Biochemist: The target is a DUF2283 domain-containing protein from Methanobacteriaceae: MTITNSIEWEYDINGDSMFINEMEPYEYKESIEITDDIILDLDVNNKVVALEILDVSEVFGIEKKYIEQYLESIEADIITTDKLISIKALFTFSLDDESVPKVLDETTENDMGLLIPKTHLTTPAYAK

The starting nanobody, numbered sequentially along its chain, is: EVQLVESGGGLVQPGGSLRLSCAASDYISDIFYMGWYRQAPGKGREFVAAINSYGSTFYADSVKGRFTISRDNSKNTVYLQMNSLRAEDTAVYYCAAVPYDVYGGFYWGQGTQVTVSS

Co-folded model of the target and the binder:
């Protein structure tokens, strides 16, 4: 079964980091480092409630001053087995009137055997 | 391991049409991201079009309005309908995919040649 969460995000240009979190209130429990630059936050029920990205400009190959301005949407799926945790994410940027997809696909070991529900994170549909 | 098989390339006159196909191997239950890239002689590989598992489509400005990407929901197959072809569309077209599983990876096909010539 897949849990779907609407998310919001904030880019810190000084730190070159992005914090992406569930819009509903949650009780933080712990974090899982997928890579040095990609971190998942879990709540007390092992639900994925946030995604942290470091060195964002290097991760996407986009100058810092354009990241917040041009990011249109985020979609991410977290899937797990008893041995692996994977994140697949699609960040869509509007560059020169072109929607440019940036894909993240990273996997790490599930060393602690966490039971993490299959999770879909998405920026909400916006009012027009 | 994902295997991608492209087909549908060929020689066509300017203004003509071609339809490219890319099928992923039977071992994949779903594809998170699948798209088309192209490489003309002496140039780098460039993005053409893509579709994600939620049905959203993306196009390079140079092909908007002429090319349409679509996905067959009963197969792990995507199509690129190329209309109003121009000489500058001449390239090797590559299919790329990210499978929807924990083993991951960005996978490439072998490429199919599209030549637009009078």
């Amino acid at each position: 079964m897949t849990i779907t969460n609407s998310i919001e995000w904030e880019y810190d240009i000084n730190g070159d980091s992005m914090f992406i979190n569930e819009m509903e209130p949650y009780e933080y429990k712990e974090s899982i480092e997928i890579t040095d630059d990609i971190i998942l936050d879990l709540d007390v029920n092992n639900k994925v409630v946030a995604l942290e990205i470091l060195d964002v400009s290097e991760v996407f190959g986009i100058e810092k001053k354009y990241i917040e301005q041009y990011l249109e949407s985020i979609e991410a799926d977290i899937i797990t087995t008893d041995k692996l945790i994977s994140i697949k994410a699609l960040f869509t940027f509007s560059l020169d009137d072109e929607s440019v997809p940036k894909v993240l696909d990273e996997t790490t070991e599930n060393d602690m055997g966490l039971l993490i529900p299959k999770t879909h994170l998405t920026t909400p549909a916006y009012a027009k | 391991e994902v295997q991608l098989v492209e087909s549908g390339g060929g020689l066509v006159q300017p203004g003509g049409s071609l339809r490219l196909s890319c099928a992923a191997s039977d071992y994949i239950s779903d594809i998170f991201y699948m798209g088309w890239y192209r490489q003309a002689p002496g140039k780098g590989r460039e993005f053409v079009a893509a579709i994600n598992s939620y049905g959203s489509t993306f196009y390079a400005d140079s092909v908007k309005g002429r090319f349409t990407i679509s996905r067959d929901n009963s197969k792990n197959t995507v199509y690129l309908q190329m209309n109003s072809l121009r000489a500058e569309d001449t390239a090797v077209y590559y299919c790329a995919a990210v499978p929807y599983d924990v083993y991951g990876g960005f996978y490439w096909g072998q490429g199919t040649q599209v030549t637009v010539s009078s």

Structural biologist: Every structure here, and every verdict on whether a change helps, harms or preserves binding, is computed rather than measured.

Biochemist: Does Val102→Tyr, in CDR3, make a better or a worse binder?

Structural biologist: A worse one, by prediction. Val102 nestles against the target's Ile79, Thr80, Thr81, Leu84 and Ser86, with a backbone hydrogen bond to Thr107. The tyrosine variant cannot be placed on the target with confidence, so its contacts are unknown. A large ring may not fit a site that suits a compact side chain. The starting design remains our template, the best so far.

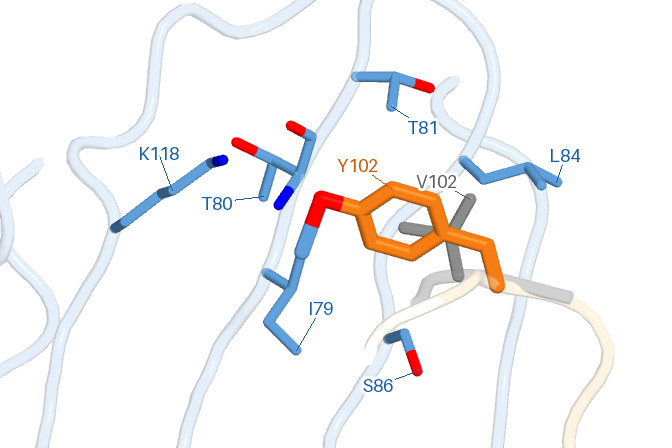
Val102→Tyr beside the target's Ile79, Thr80, Thr81, Leu84 and Ser86, with the old side chain gray, the new one orange and target residues blue. These views use one predicted model apiece and draw its polar contacts as dashes; the text goes by what most predictions agree on, which may be fewer bonds.

Biochemist: Would Gly104→Leu, also in CDR3, beat the template?

Structural biologist: Probably not; it is predicted to fall far short. Gly104 only grazes the target's Lys88 and Asp105, and the leucine variant has no reliable docked structure. Glycine needs little room and allows unusual backbone angles, and the loop may depend on either property.

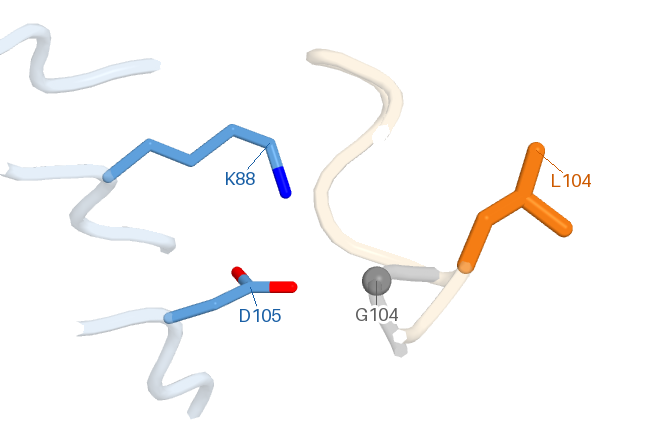
Gly104→Leu, laid onto the earlier design's pose, near the target's Lys88 and Asp105.

Biochemist: What happens to binding with Asn52→Thr, in CDR2?

Structural biologist: It is predicted to go up. Asn52 hydrogen-bonds to the target's Glu75 and rests on Leu90; threonine keeps only the Leu90 contact. Meanwhile the binder's Tyr54 settles against Glu75 and Asp77 but loses its hydrogen bond to His120, and the binder's Phe32 trades Leu90 for Val103. I infer that the short, branched side chain lets its neighbours sit better. This variant becomes the template.

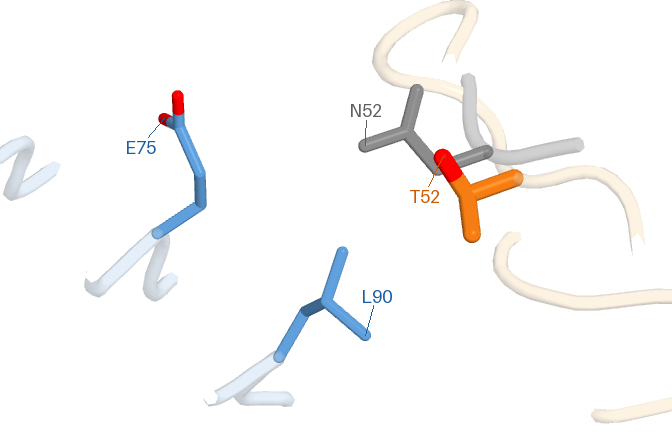
Asn52→Thr beside the target's Glu75 and Leu90.

Biochemist: How does Gly104→Ala affect the bound state?

Structural biologist: It is greatly destabilised in the model. Like glycine, alanine just brushes the target's Lys88 and Asp105. Farther away, the binder's Thr52 and Tyr54 come off Leu90 while its Tyr33 moves onto it. Since even a methyl group is costly, and leucine also fares badly, the loop probably needs glycine here.

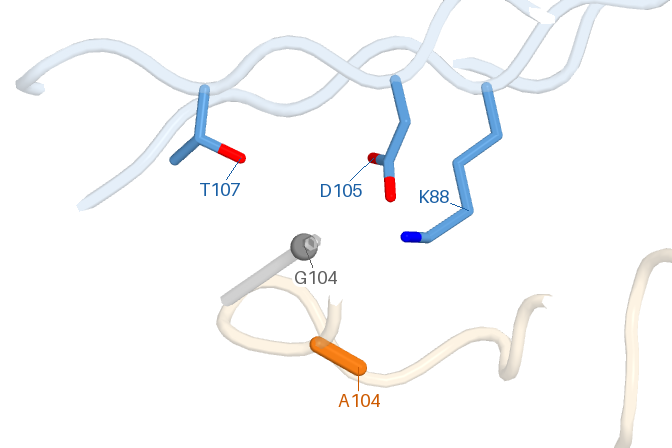
Gly104→Ala near the target's Lys88, Asp105 and Thr107.

Biochemist: Is the binder better or worse with Tyr54→His, in CDR2?

Structural biologist: Worse, the prediction says. Tyr54 lies against the target's Glu75, Asp77, Leu90 and His120, and hydrogen-bonds to Asp77. Histidine keeps most of that and adds a hydrogen bond to His120, while the binder's Ser56 gains one to Glu75. But positions 54 and 52 both lose Leu90. The larger ring's packing seems to be worth more than the extra polar links.

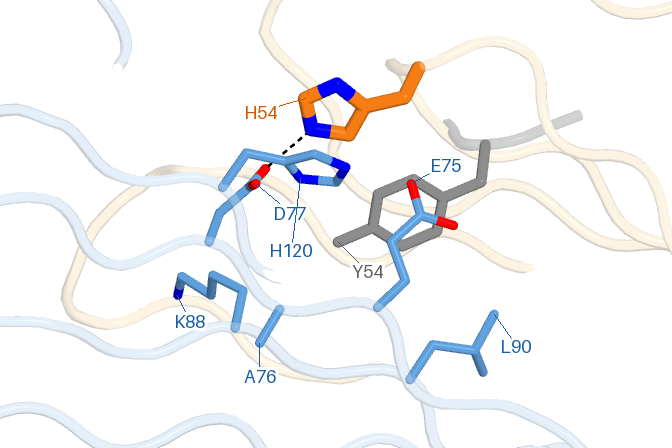
Tyr54→His among the target's Glu75, Asp77, Leu90 and His120.

Biochemist: If Tyr54→Asn were built, would it outdo the template?

Structural biologist: Probably not; predicted binding is much weaker. Asparagine gives up tyrosine's packing and its hydrogen bond to the target's Asp77, retaining only a faint touch on Glu75. The binder's Thr52 and Phe58 lose contacts too. The order of tyrosine, histidine, then asparagine suggests that this spot rewards a ring with enough reach.

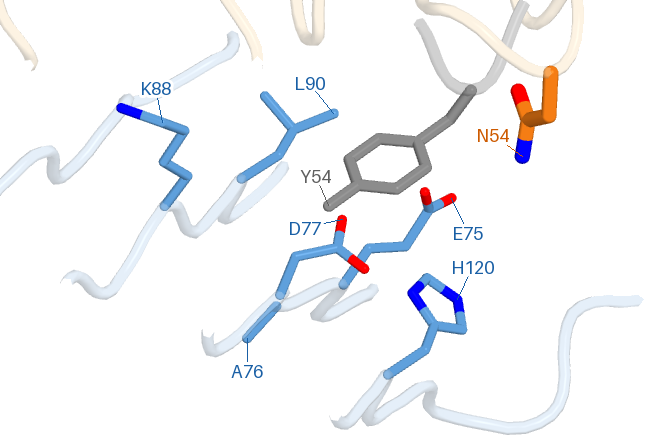
Tyr54→Asn near the target's Glu75, Asp77, Leu90 and His120.

Biochemist: What does Tyr100→Asp, in CDR3, do to binding?

Structural biologist: It likely rises, according to the model. Tyr100 contacts the target's Asp77, Ile79 and Lys118, with a hydrogen bond to Asp77. Aspartate loses that bond but still touches Asp77 and Ile79, and it forms a salt bridge with Lys118. The binder's Phe32 also shifts from Val103 onto Ala76, Asp77 and Leu90. The bridge and repacking plausibly outweigh having a negative charge close to Asp77. The template now carries Thr52 and Asp100.

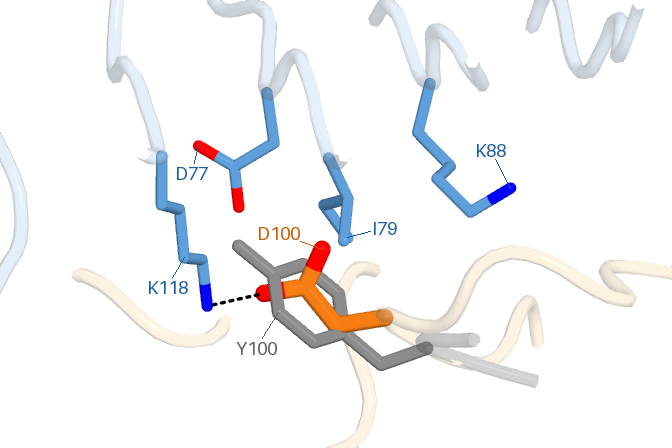
Tyr100→Asp beside the target's Asp77, Ile79 and Lys118.

Biochemist: How would you characterise the impact of Phe106→Asp, in CDR3, on the bound state?

Structural biologist: The prediction is a large destabilisation. Phe106 leans on the target's Val103. Aspartate abandons that hydrophobic contact and sits near the target's Asp105, with no salt bridge to offset the like charges. Both effects probably hurt, despite a regained hydrogen bond from the binder's Tyr54 to His120.

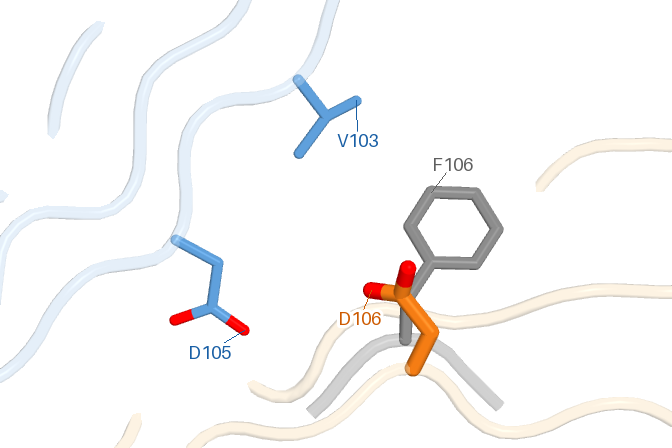
Phe106→Asp near the target's Val103 and Asp105.

Biochemist: Does Pro99→Ala, in CDR3, give a better or a worse binder?

Structural biologist: A far worse one, as modelled. Pro99 makes only glancing contact with the target's Lys88, yet the alanine variant yields no trustworthy complex. Proline restricts the backbone, so its job may be to hold CDR3 in shape. A residue can matter while hardly touching the target.

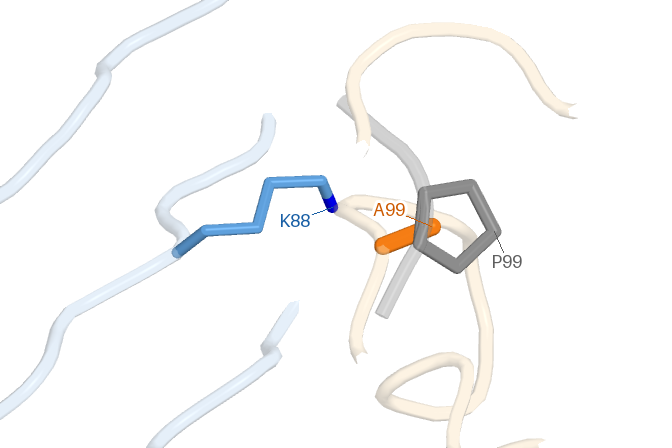
Pro99→Ala, laid onto the earlier design's pose, near the target's Lys88.

Biochemist: Would a variant with Phe58→Tyr, in CDR2, beat the template?

Structural biologist: Probably not; they are predicted to be about even. Either ring covers the target's Leu90 and Thr92, and the new hydroxyl hydrogen-bonds to Glu75. That bond may merely repay the cost of taking the hydroxyl out of water. The binder's Glu46 also comes near the target's Glu98, a possible repulsion. The template keeps Phe58.

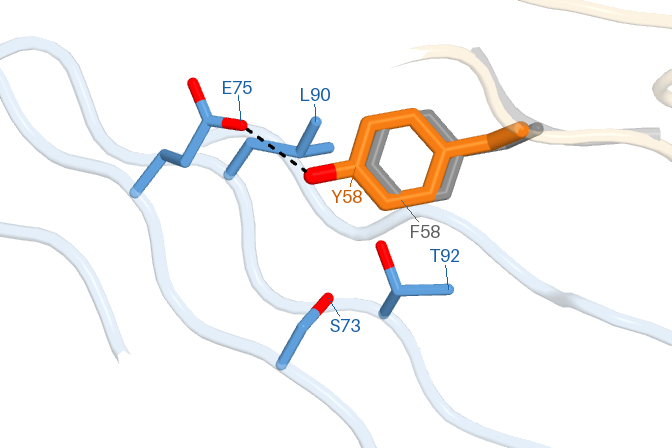
Phe58→Tyr beside the target's Glu75, Leu90 and Thr92.

Biochemist: What happens to binding in the Asp100→Glu variant?

Structural biologist: It is expected to drop sharply. Glutamate preserves the salt bridge with the target's Lys118 and the contacts with Asp77 and Ile79, and it also packs against Lys118. Elsewhere, the binder's Phe32 loses Ala76 and its Val102 loses Thr80. These small differences don't readily explain so large a fall. Perhaps fitting a longer acid between the same partners displaces the loop; charge alone seems insufficient.

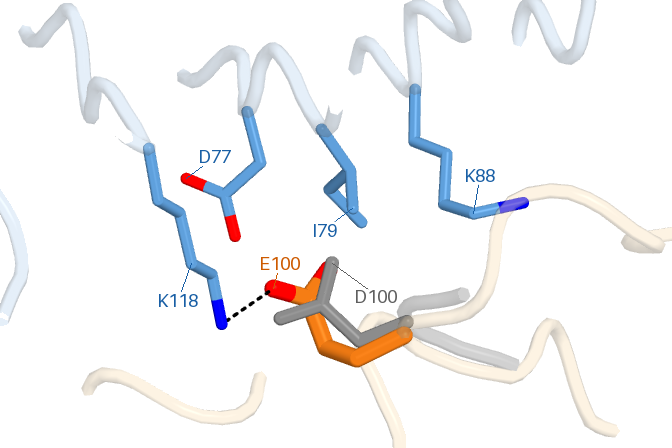
Asp100→Glu beside the target's Asp77, Ile79 and Lys118.

Biochemist: What is the effect of Ser56→Met, in CDR2, on the bound state?

Structural biologist: It is strongly destabilised in the prediction. In the current template, the binder's Ser56 and Thr52 both hydrogen-bond to the target's Glu75. Methionine lies against Glu75 and Leu90 instead, and both bonds disappear. Crowding a carboxylate with a greasy side chain while removing its partners is likely to cost more than the new packing returns.

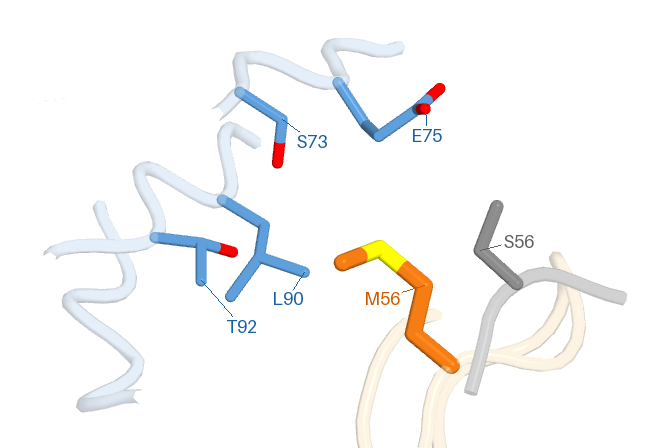
Ser56→Met near the target's Glu75 and Leu90.

Biochemist: Is Thr52→Ser a better or a worse binder?

Structural biologist: It is computed to be worse. Thr52 now packs against the target's Glu75 as well as bonding to it, whereas serine only skims Glu75 and Leu90. The binder's Phe32 also loses Ala76. Serine still has a hydroxyl, so threonine's methyl group may help by filling space and orienting that hydroxyl.

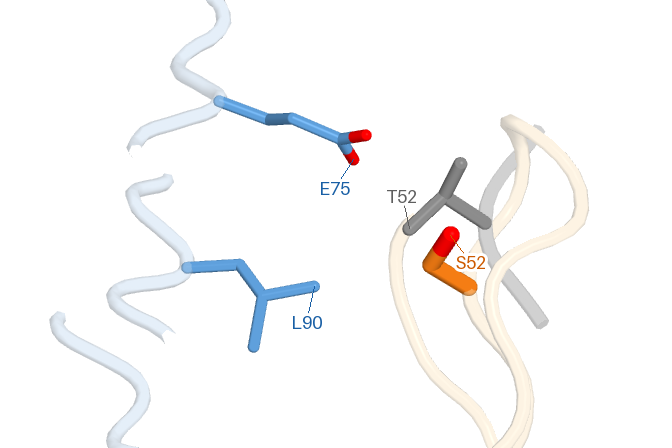
Thr52→Ser near the target's Glu75 and Leu90.

Biochemist: Would Tyr33→Trp, in CDR1, bind better than the template?

Structural biologist: Probably not; the model puts it far behind. Tyr33 sits on the target's Leu90 and Val103, and tryptophan reaches Pro101 as well. However, the binder's Thr52 loses its hydrogen bond to Glu75, its Phe32 leaves Ala76, and its Asp61 leaves Asp97. The bulkier ring may gain its contact by nudging the rest of the interface out of place.

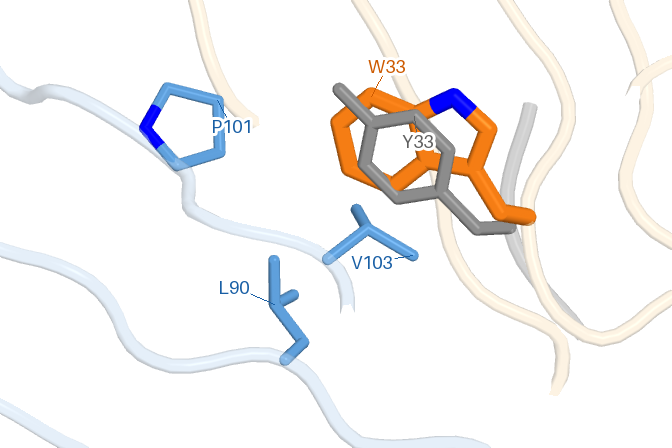
Tyr33→Trp against the target's Leu90, Pro101 and Val103.

Biochemist: What becomes of binding with Phe106→Tyr?

Structural biologist: It is predicted to go down. Both rings rest on the target's Val103, and the contacts don't explain the difference. The hydroxyl finds no partner on the target, so it may be an uncompensated polar group. Together with the aspartate result, that suggests a preference for a nonpolar side chain here.

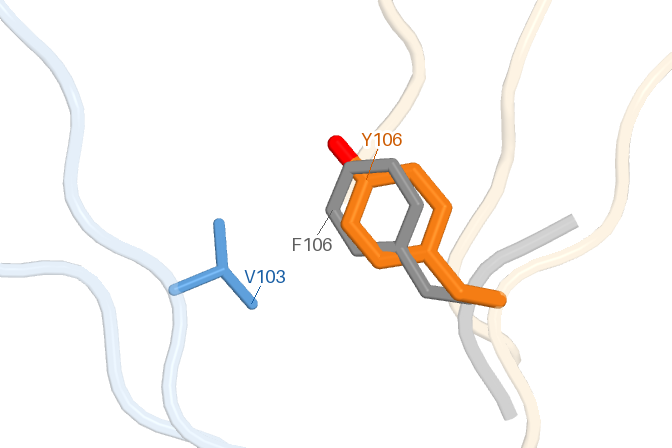
Phe106→Tyr beside the target's Val103.

Biochemist: How does the bound state respond to Thr52→Ile?

Structural biologist: It is destabilised, going by the model. Isoleucine keeps threonine's branching and still touches the target's Glu75, but its side chain cannot hydrogen-bond. The binder's Ser56 loses its bond to Glu75 too, and its Asp100 pulls away from Asp77. With asparagine and serine also behind, threonine's combination of small size, branching and a hydroxyl appears to suit this position.

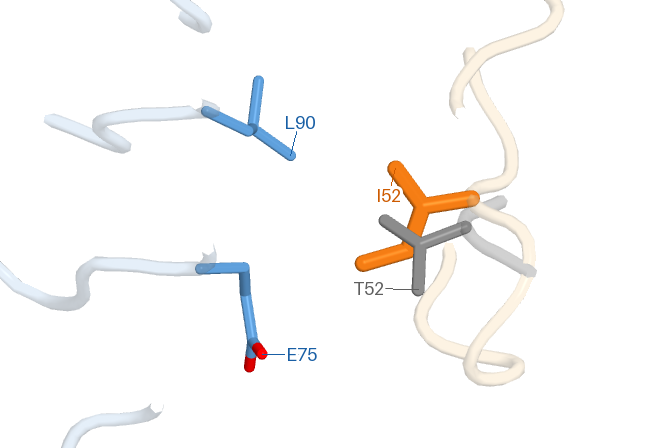
Thr52→Ile near the target's Glu75 and Leu90.

Biochemist: Which design is best overall?

Structural biologist: The one carrying Asn52→Thr and Tyr100→Asp. It is predicted to bind far better than the start, with a confidently modelled interface. Its sequence is: EVQLVESGGGLVQPGGSLRLSCAASDYISDIFYMGWYRQAPGKGREFVAAITSYGSTFYADSVKGRFTISRDNSKNTVYLQMNSLRAEDTAVYYCAAVPDDVYGGFYWGQGTQVTVSS

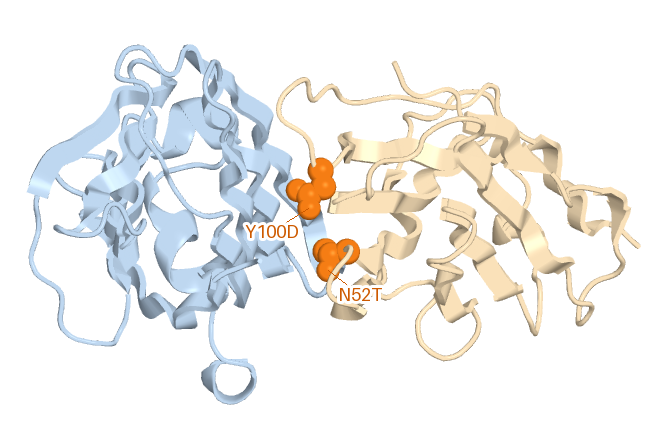
The whole final complex, with the target pale blue, the binder pale orange and the side chains that differ from the start as orange spheres.

Biochemist: So what does this target want from a binder?

Structural biologist: The predictions favor aromatic cover for its exposed strands. The binder's Phe32, Tyr33 and Phe58 gather around the target's Leu90, with tyrosine about equally good at 58. Framework Phe47 meets Pro101, Phe106 meets Val103, and Tyr54 spans Asp77 and His120. The target's Glu75 is best served by small hydroxyl-bearing side chains, the binder's Thr52 and Ser56.

In CDR3, they favor a short acid at 100 to pair with the target's Lys118, and compact Val102 against the patch around Ile79 and Leu84. Pro99 and Gly104 are worth keeping, probably to shape a loop whose backbone hydrogen-bonds to the target's Lys88, Asp105 and Thr107.

They disfavor extra bulk at binder positions 33, 56, 102 and 104, a longer acid at 100, a smaller side chain at 54, and added polarity at 106, especially an acid beside the target's Asp105. An added contact or hydrogen bond is a poor guide to predicted binding unless the neighbouring residues keep their fit.